Researcher: The target is a bacterial 2Fe-2S ferredoxin-type domain-containing protein.

Target sequence: MPLISFKKNMPAIEVPAGTVLMTALLEAGLPVASSCDGDGVCAKCKIIIVDGKQNLSAENDTENFLREKNGLSSEVRISCQTRVQGDITIDATYW

Starting binder sequence: GEKEMMKILIKNFDIIYKKLKKDPKVRKLMFDEVKKQNIAKPFSEEELVEFVNDMKDAISFLLKKGLPISKRLANKAIRFIEVFKKVN

This is the structural model for those sequences.
Amino acid sequence: MPLISFKKNMPAIEVPAGTVLMTALLEAGLPVASSCDGDGVCAKCKIIIVDGKQNLSAENDTENFLREKNGLSSEVRISCQTRVQGDITIDATYW
Amino acid sequence: GEKEMMKILIKNFDIIYKKLKKDPKVRKLMFDEVKKQNIAKPFSEEELVEFVNDMKDAISFLLKKGLPISKRLANKAIRFIEVFKKVN
Repeated sequence: MPLISFKKNMPAIEVPAGTVLMTALLEAGLPVASSCDGDGVCAKCKIIIVDGKQNLSAENDTENFLREKNGLSSEVRISCQTRVQGDITIDATYW
Repeated sequence: GEKEMMKILIKNFDIIYKKLKKDPKVRKLMFDEVKKQNIAKPFSEEELVEFVNDMKDAISFLLKKGLPISKRLANKAIRFIEVFKKVN
């Protein structure tokens, strides 16, 4: 099972492969910023990918749109549009 | 069809955006009702106005790309419009 590790001192969590990143974090009790609740409208649920970028689903058209509109750097993923396929290490500015 | 629905949604959101920018009373009522109904979670009236514009831009993107609108997003858009009709 994919392991989500954190740059900050928080316990890692295990999730089934293909789990939406935003859902995984919310179910683990972590705050995820959002105005749209994952509808692909806002970019507030951005997550920094510290390691394991290759273990995430490819960016879809919605994420590309939000990246361009909001000027997001390549290290950032929109968690509501991203599925976890393998081990990652992540951080967020709002943790 | 779905494309015509999206054009209607975009037009309505443009109207809402312009009204919220110019009318503080309607903006306040809209903010309170949107939060009460849990349609969205803006932290301020300014964020509500930004969110309305974000909705317009997102639906416009889908229309431009020929992409479908999800049932969840369409329902949220419709609920926003219904709240606006209630408070305006």

Modeller: Every structure and binding outcome here is a computational prediction, not an assay result.

Researcher: Would F61→V, in the binder's third helix, make the binder better?

Modeller: Probably not; it looks worse, so the start remains the running best. Binder F61 rests against target D61 and F65, whereas the valine variant cannot be placed reliably. Valine may be too short to cover that surface.

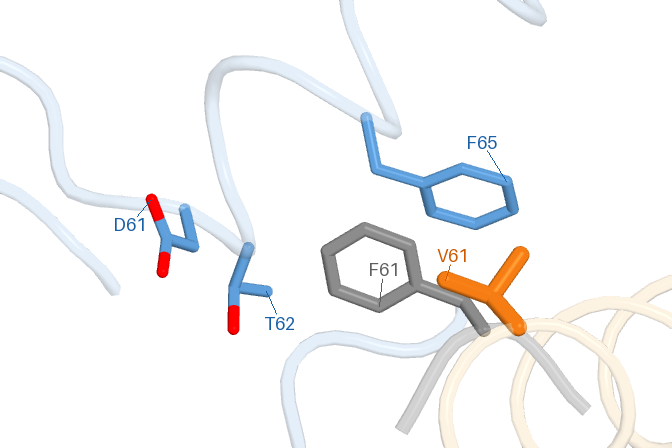
Binder F61→V near target D61, T62 and F65, with the old side chain gray, the new one orange and target residues blue. Each close-up shows one of several predicted models, with close polar atoms joined by dashes; a bond that most other predictions lack is treated as absent in the text.

Researcher: Should E47→Q/F61→I, both in helix 3, be avoided?

Modeller: Yes, predicted binding drops sharply. Glutamine lacks the charge for binder E47's salt bridge with target K44, and isoleucine lacks the ring that meets target D61 and F65. Either loss could matter, but there is no dependable bound structure to inspect.

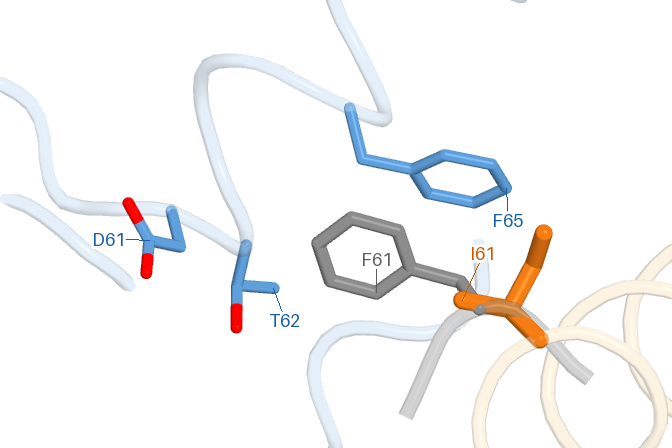
Binder F61→I beside target D61, T62 and F65.

Researcher: True or false: E47→Y/D57→E, in the same helix, strengthens binding.

Modeller: False; predicted binding gets weaker. Binder E57 keeps the packing and salt bridge that aspartate makes with target K69. Binder Y47 lies against target K44 but gives up the charge pairing. That is a plausible cost, although the longer acid at 57 could also contribute.

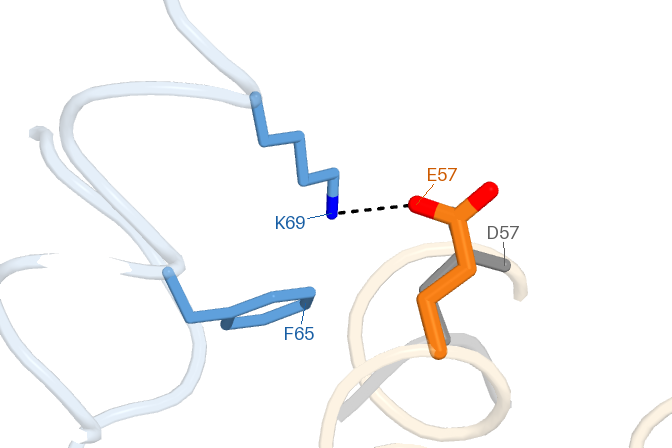
Binder D57→E with target F65 and K69.

Researcher: Would D54→W, midway along helix 3, improve the binder?

Modeller: Probably not; it looks worse. Binder D54 touches target V41 and forms a salt bridge with K69, while tryptophan lies against target C42 and K44. Binder F43 and E47 gain contacts, but L73 loses target V41 and K76 loses its hydrogen bond to target C36. The bulk apparently fails to compensate for the missing acid.

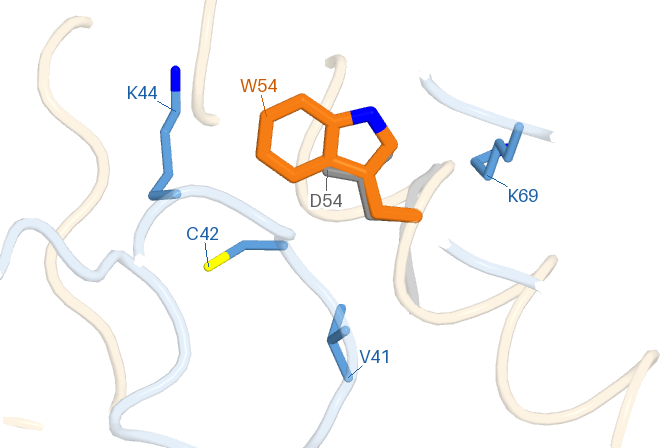
Binder D54→W among target V41, C42, K44 and K69.

Researcher: Should K41→G, in the binder's loop before helix 3, be avoided?

Modeller: No, it boosts predicted binding and becomes the running best. Lysine only grazes target S34, S35 and D37, whereas glycine makes a backbone-to-backbone hydrogen bond with S35. Binder K76 loses its bond to target C36's backbone. Glycine's conformational freedom may help the two loops fit together.

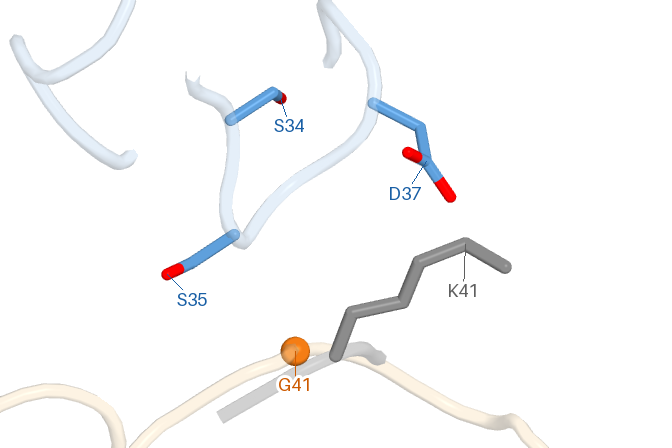
Binder K41→G beside target S34, S35 and D37.

Researcher: True or false: adding F43→K/A58→K strengthens binding.

Modeller: True, predicted binding improves, and both join the running best. In the binder's loop, F43's packing against target S35 gives way to K43's faint contact with S34. In helix 3, A58 meets only target V41, while lysine also reaches F65 and hydrogen-bonds to T62 and the G40 backbone. Elsewhere, binder D54 gains contact with target V41, K76 recovers its bond to target C36, and F61 loses target T62. The added reach at 58 looks useful, but neither substitution can take sole credit.

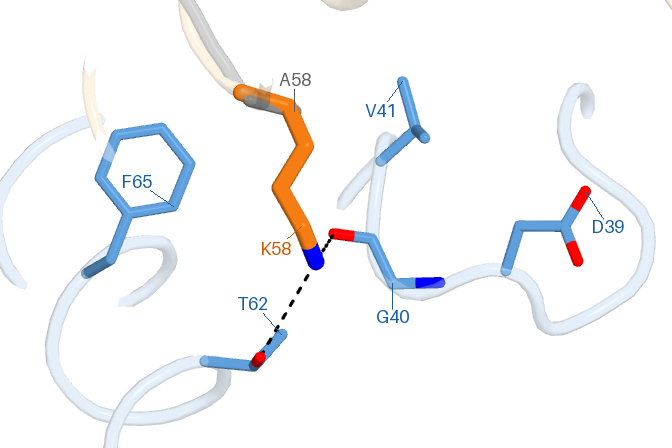
Binder A58→K with target D39, G40, V41, T62 and F65.

Researcher: Would D54→V make this binder better?

Modeller: Probably not; it looks far worse. Valine cannot replace binder D54's salt bridge with target K69, and its branching near the backbone suits helices poorly. These are only possible reasons, since the variant's placement on the target is uncertain.

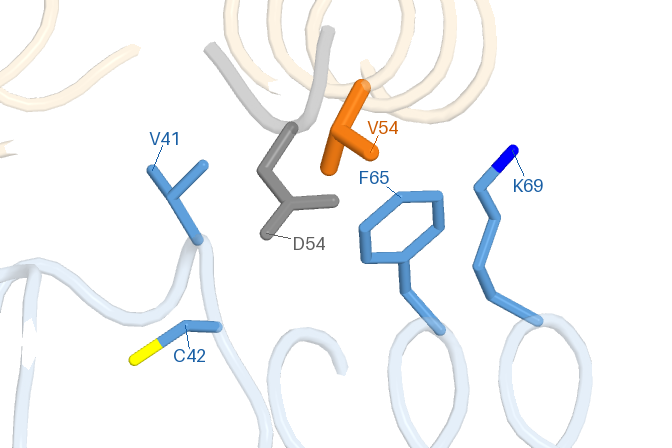
Binder D54→V near target V41, C42, F65 and K69.

Researcher: Should D54→I be avoided?

Modeller: Yes, predicted binding falls steeply, again without a reliable bound arrangement. Although binder D54 touches the hydrophobic target V41, tryptophan, valine and isoleucine all fare worse here. This suggests that pairing with target K69 matters more than extra hydrophobic surface.

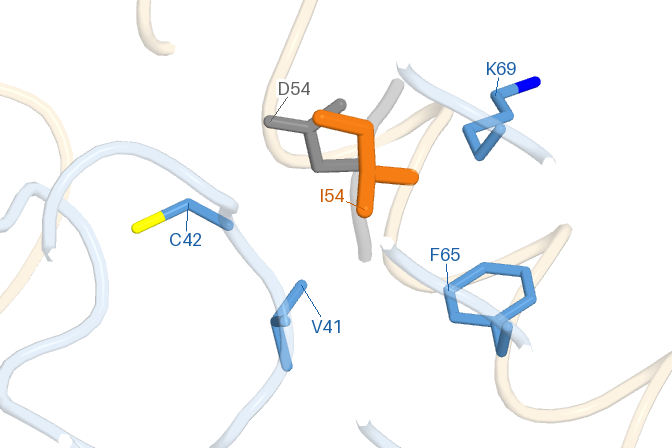
Binder D54→I near target V41, C42, F65 and K69.

Researcher: True or false: K58→T strengthens binding.

Modeller: False; modelled binding weakens, so lysine stays. Threonine retains contact with target V41 but loses F65 and the hydrogen bonds to G40 and T62. Binder position 58 seems to need length to span the target's loop and helix.

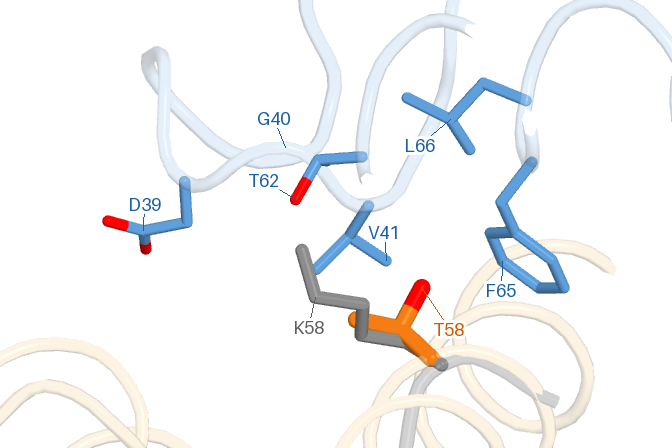
Binder K58→T with target G40, V41, T62 and F65.

Researcher: Would G41→K/E47→D improve the binder?

Modeller: Probably not; it looks worse. Binder K41 keeps the backbone bond to target S35 and adds packing and a salt bridge with D37. Binder D47 forms a salt bridge with target K44, which E47 only rests against in the running best. These apparent gains do not explain the decline.

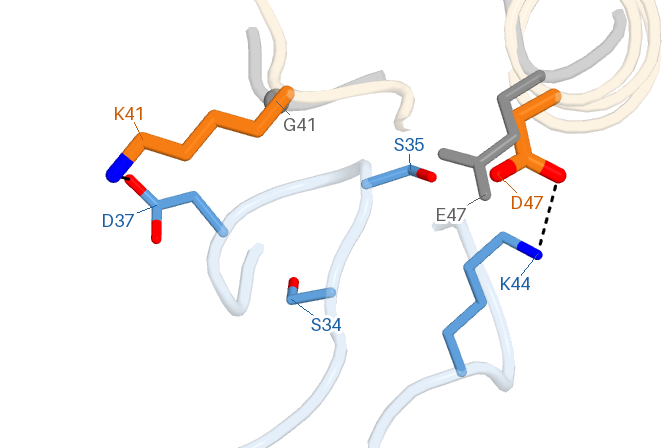
Binder G41→K/E47→D with target S34, S35, D37 and K44.

Researcher: Should F51→L, in helix 3, be avoided?

Modeller: No, it boosts predicted binding and is carried into the running best. Leucine keeps the ring's contacts with target S35 and C36 but not V41. Binder K43 gains a hydrogen bond to target S34's backbone, while K58 loses its bond to target T62. A smaller hydrophobic side chain may let the neighbouring loop settle more comfortably.

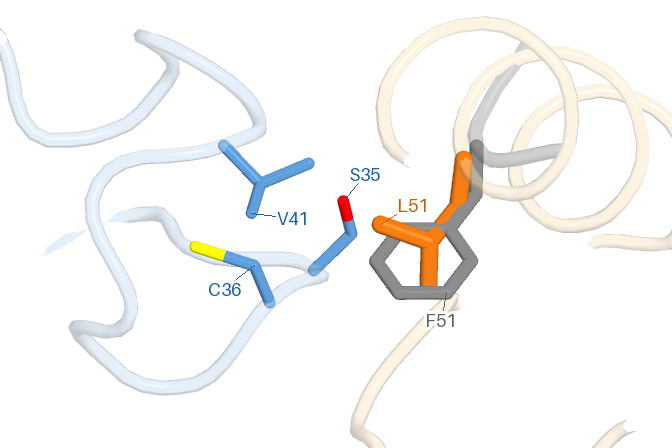
Binder F51→L beside target S35, C36 and V41.

Researcher: True or false: G41→A strengthens binding.

Modeller: False; binding is expected to weaken. In the running best, binder G41's backbone hydrogen-bonds to both target S35 and D37, and alanine keeps only the S35 bond. Even a methyl group may restrict the loop's shape.

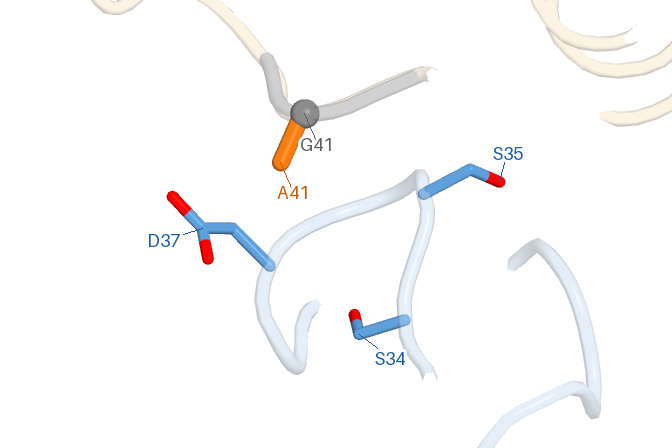
Binder G41→A beside target S34, S35 and D37.

Researcher: Would G41→H/R72→I make the binder better?

Modeller: Probably not; it looks much worse. Histidine keeps the backbone bond to target S35, and both touches and hydrogen-bonds to D37. In binder helix 4, R72 bonds to target D37's backbone and lies against D39, forming a salt bridge; isoleucine hardly reaches D39. Binder K43 also loses its bond to target S34. Losing arginine is a likely cost, though histidine may share the blame.

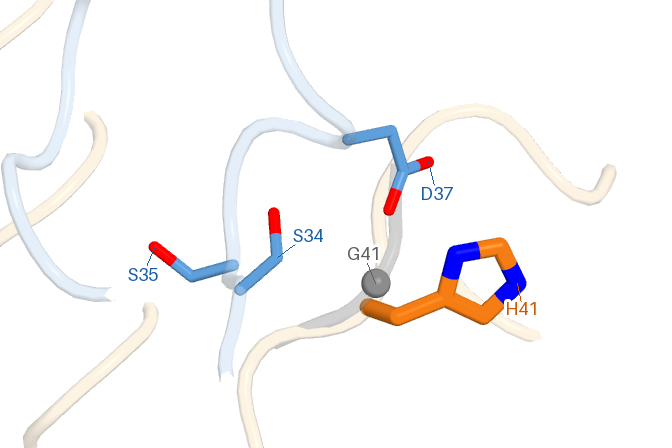
Binder G41→H with target S34, S35 and D37.

Researcher: Should R72→L on its own be avoided?

Modeller: Yes, computed binding drops. Leucine merely brushes target D39, with neither the salt bridge nor the bond to D37's backbone, and binder K58 loses contact with target V41. This single substitution supports the idea that the acidic loop favors a long, positive partner at 72.

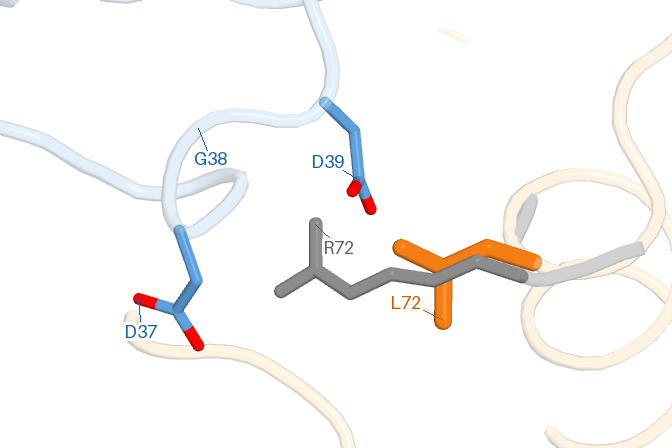
Binder R72→L near target D37, G38 and D39.

Researcher: True or false: P42→V/K58→Q strengthens binding.

Modeller: False; predicted binding gets weaker. Binder loop position 42 only skims target S35 with either residue. Glutamine at 58 preserves packing with target V41 and F65 but loses lysine's hydrogen bonds to the D39 and G40 backbones. Binder E47, L51 and D54 also lose packing contacts. The cost could come from those lost bonds, from removing proline's rigidity, or both.

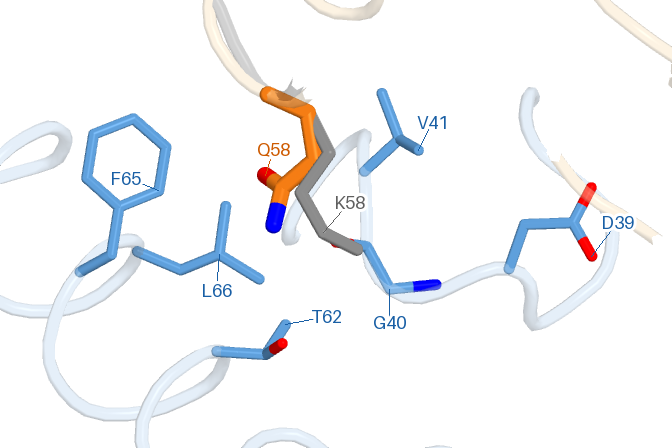
Binder K58→Q with target D39, G40, V41 and F65.

Researcher: Would L73→R, in helix 4, improve the binder?

Modeller: Probably not; it looks far worse. Leucine has only marginal contact with target D39 and V41, while arginine gains a salt bridge and a backbone hydrogen bond with D39. Binder K58 trades its bond to target D39 for one to T62, M55 loses target V41, and R72 loses its bond to target D37. The new arginine may be crowding out its neighbours.

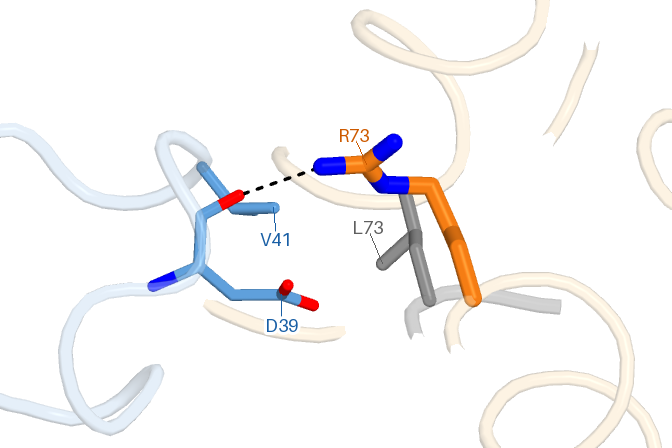
Binder L73→R beside target D39 and V41.

Researcher: Should M55→F/K76→Y, in helices 3 and 4, be avoided?

Modeller: Yes, predicted binding drops greatly. Phenylalanine touches target V41 as methionine does. Tyrosine keeps lysine's hydrogen bond to target C36's backbone but replaces the D39 salt bridge with packing. Binder K58 also loses its contacts with target D39 and V41, and R72 its bond to target D37. Lost charge and added bulk are both plausible causes, and this variant cannot separate them.

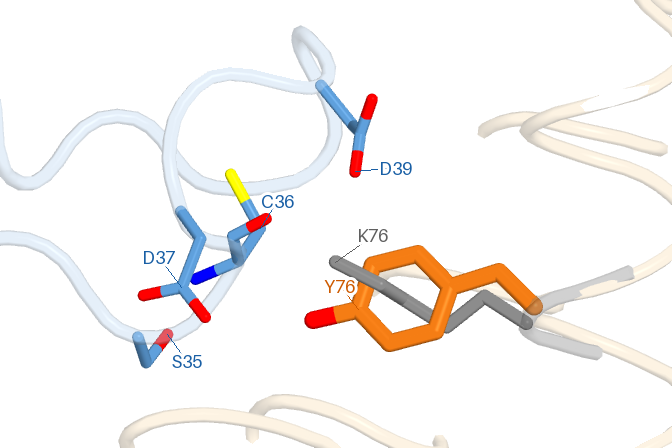
Binder K76→Y with target S35, C36, D37 and D39.

Researcher: Which design is best overall?

Modeller: The one carrying K41→G/F43→K/F51→L/A58→K. It is predicted to bind far better than the start, with a confidently modelled interface.

Its sequence is: GEKEMMKILIKNFDIIYKKLKKDPKVRKLMFDEVKKQNIAGPKSEEELVELVNDMKDKISFLLKKGLPISKRLANKAIRFIEVFKKVN

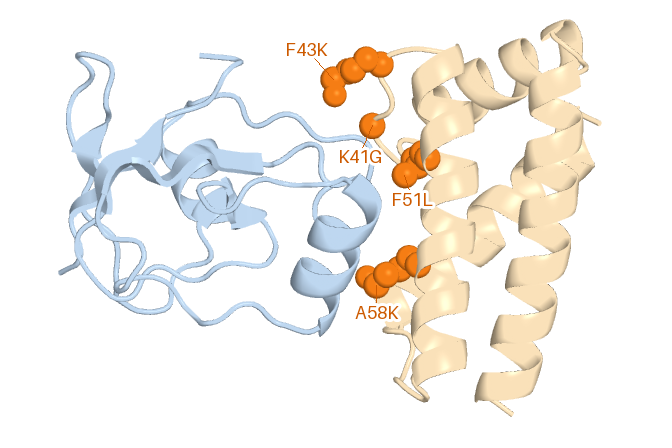
The final complex, with the target pale blue, the binder pale orange and side chains that differ from the start as orange spheres.

Researcher: What does this target want from a binder?

Modeller: The predictions favor a close fit to the target's loop from S34 to V41, flanked by complementary charges. Binder R72 and K76 supply long, positive side chains that pair with target D39 and hydrogen-bond to the loop's backbone. Binder K58 bonds to that backbone too, while lying against target V41 and F65. Binder acids face the target's lysines: D54 and D57 pair with K69, and E50 pairs with K44, with E47 packed alongside. Of these acids, D54 has the clearest support.

For packing, the predictions favor an aromatic ring at binder 61 against target D61 and F65, and leucine at 51 against target S35 and C36, with M55 retained against target V41. In the binder's loop they favor glycine at 41, whose backbone meets target S35 and D37, while K43 bonds to target S34.

They disfavor hydrophobic replacements at binder 54 or 72, shorter side chains at 58 or 61, and arginine at 73. Even a new salt bridge can accompany weaker predicted binding, so each added contact needs weighing against what its neighbours lose.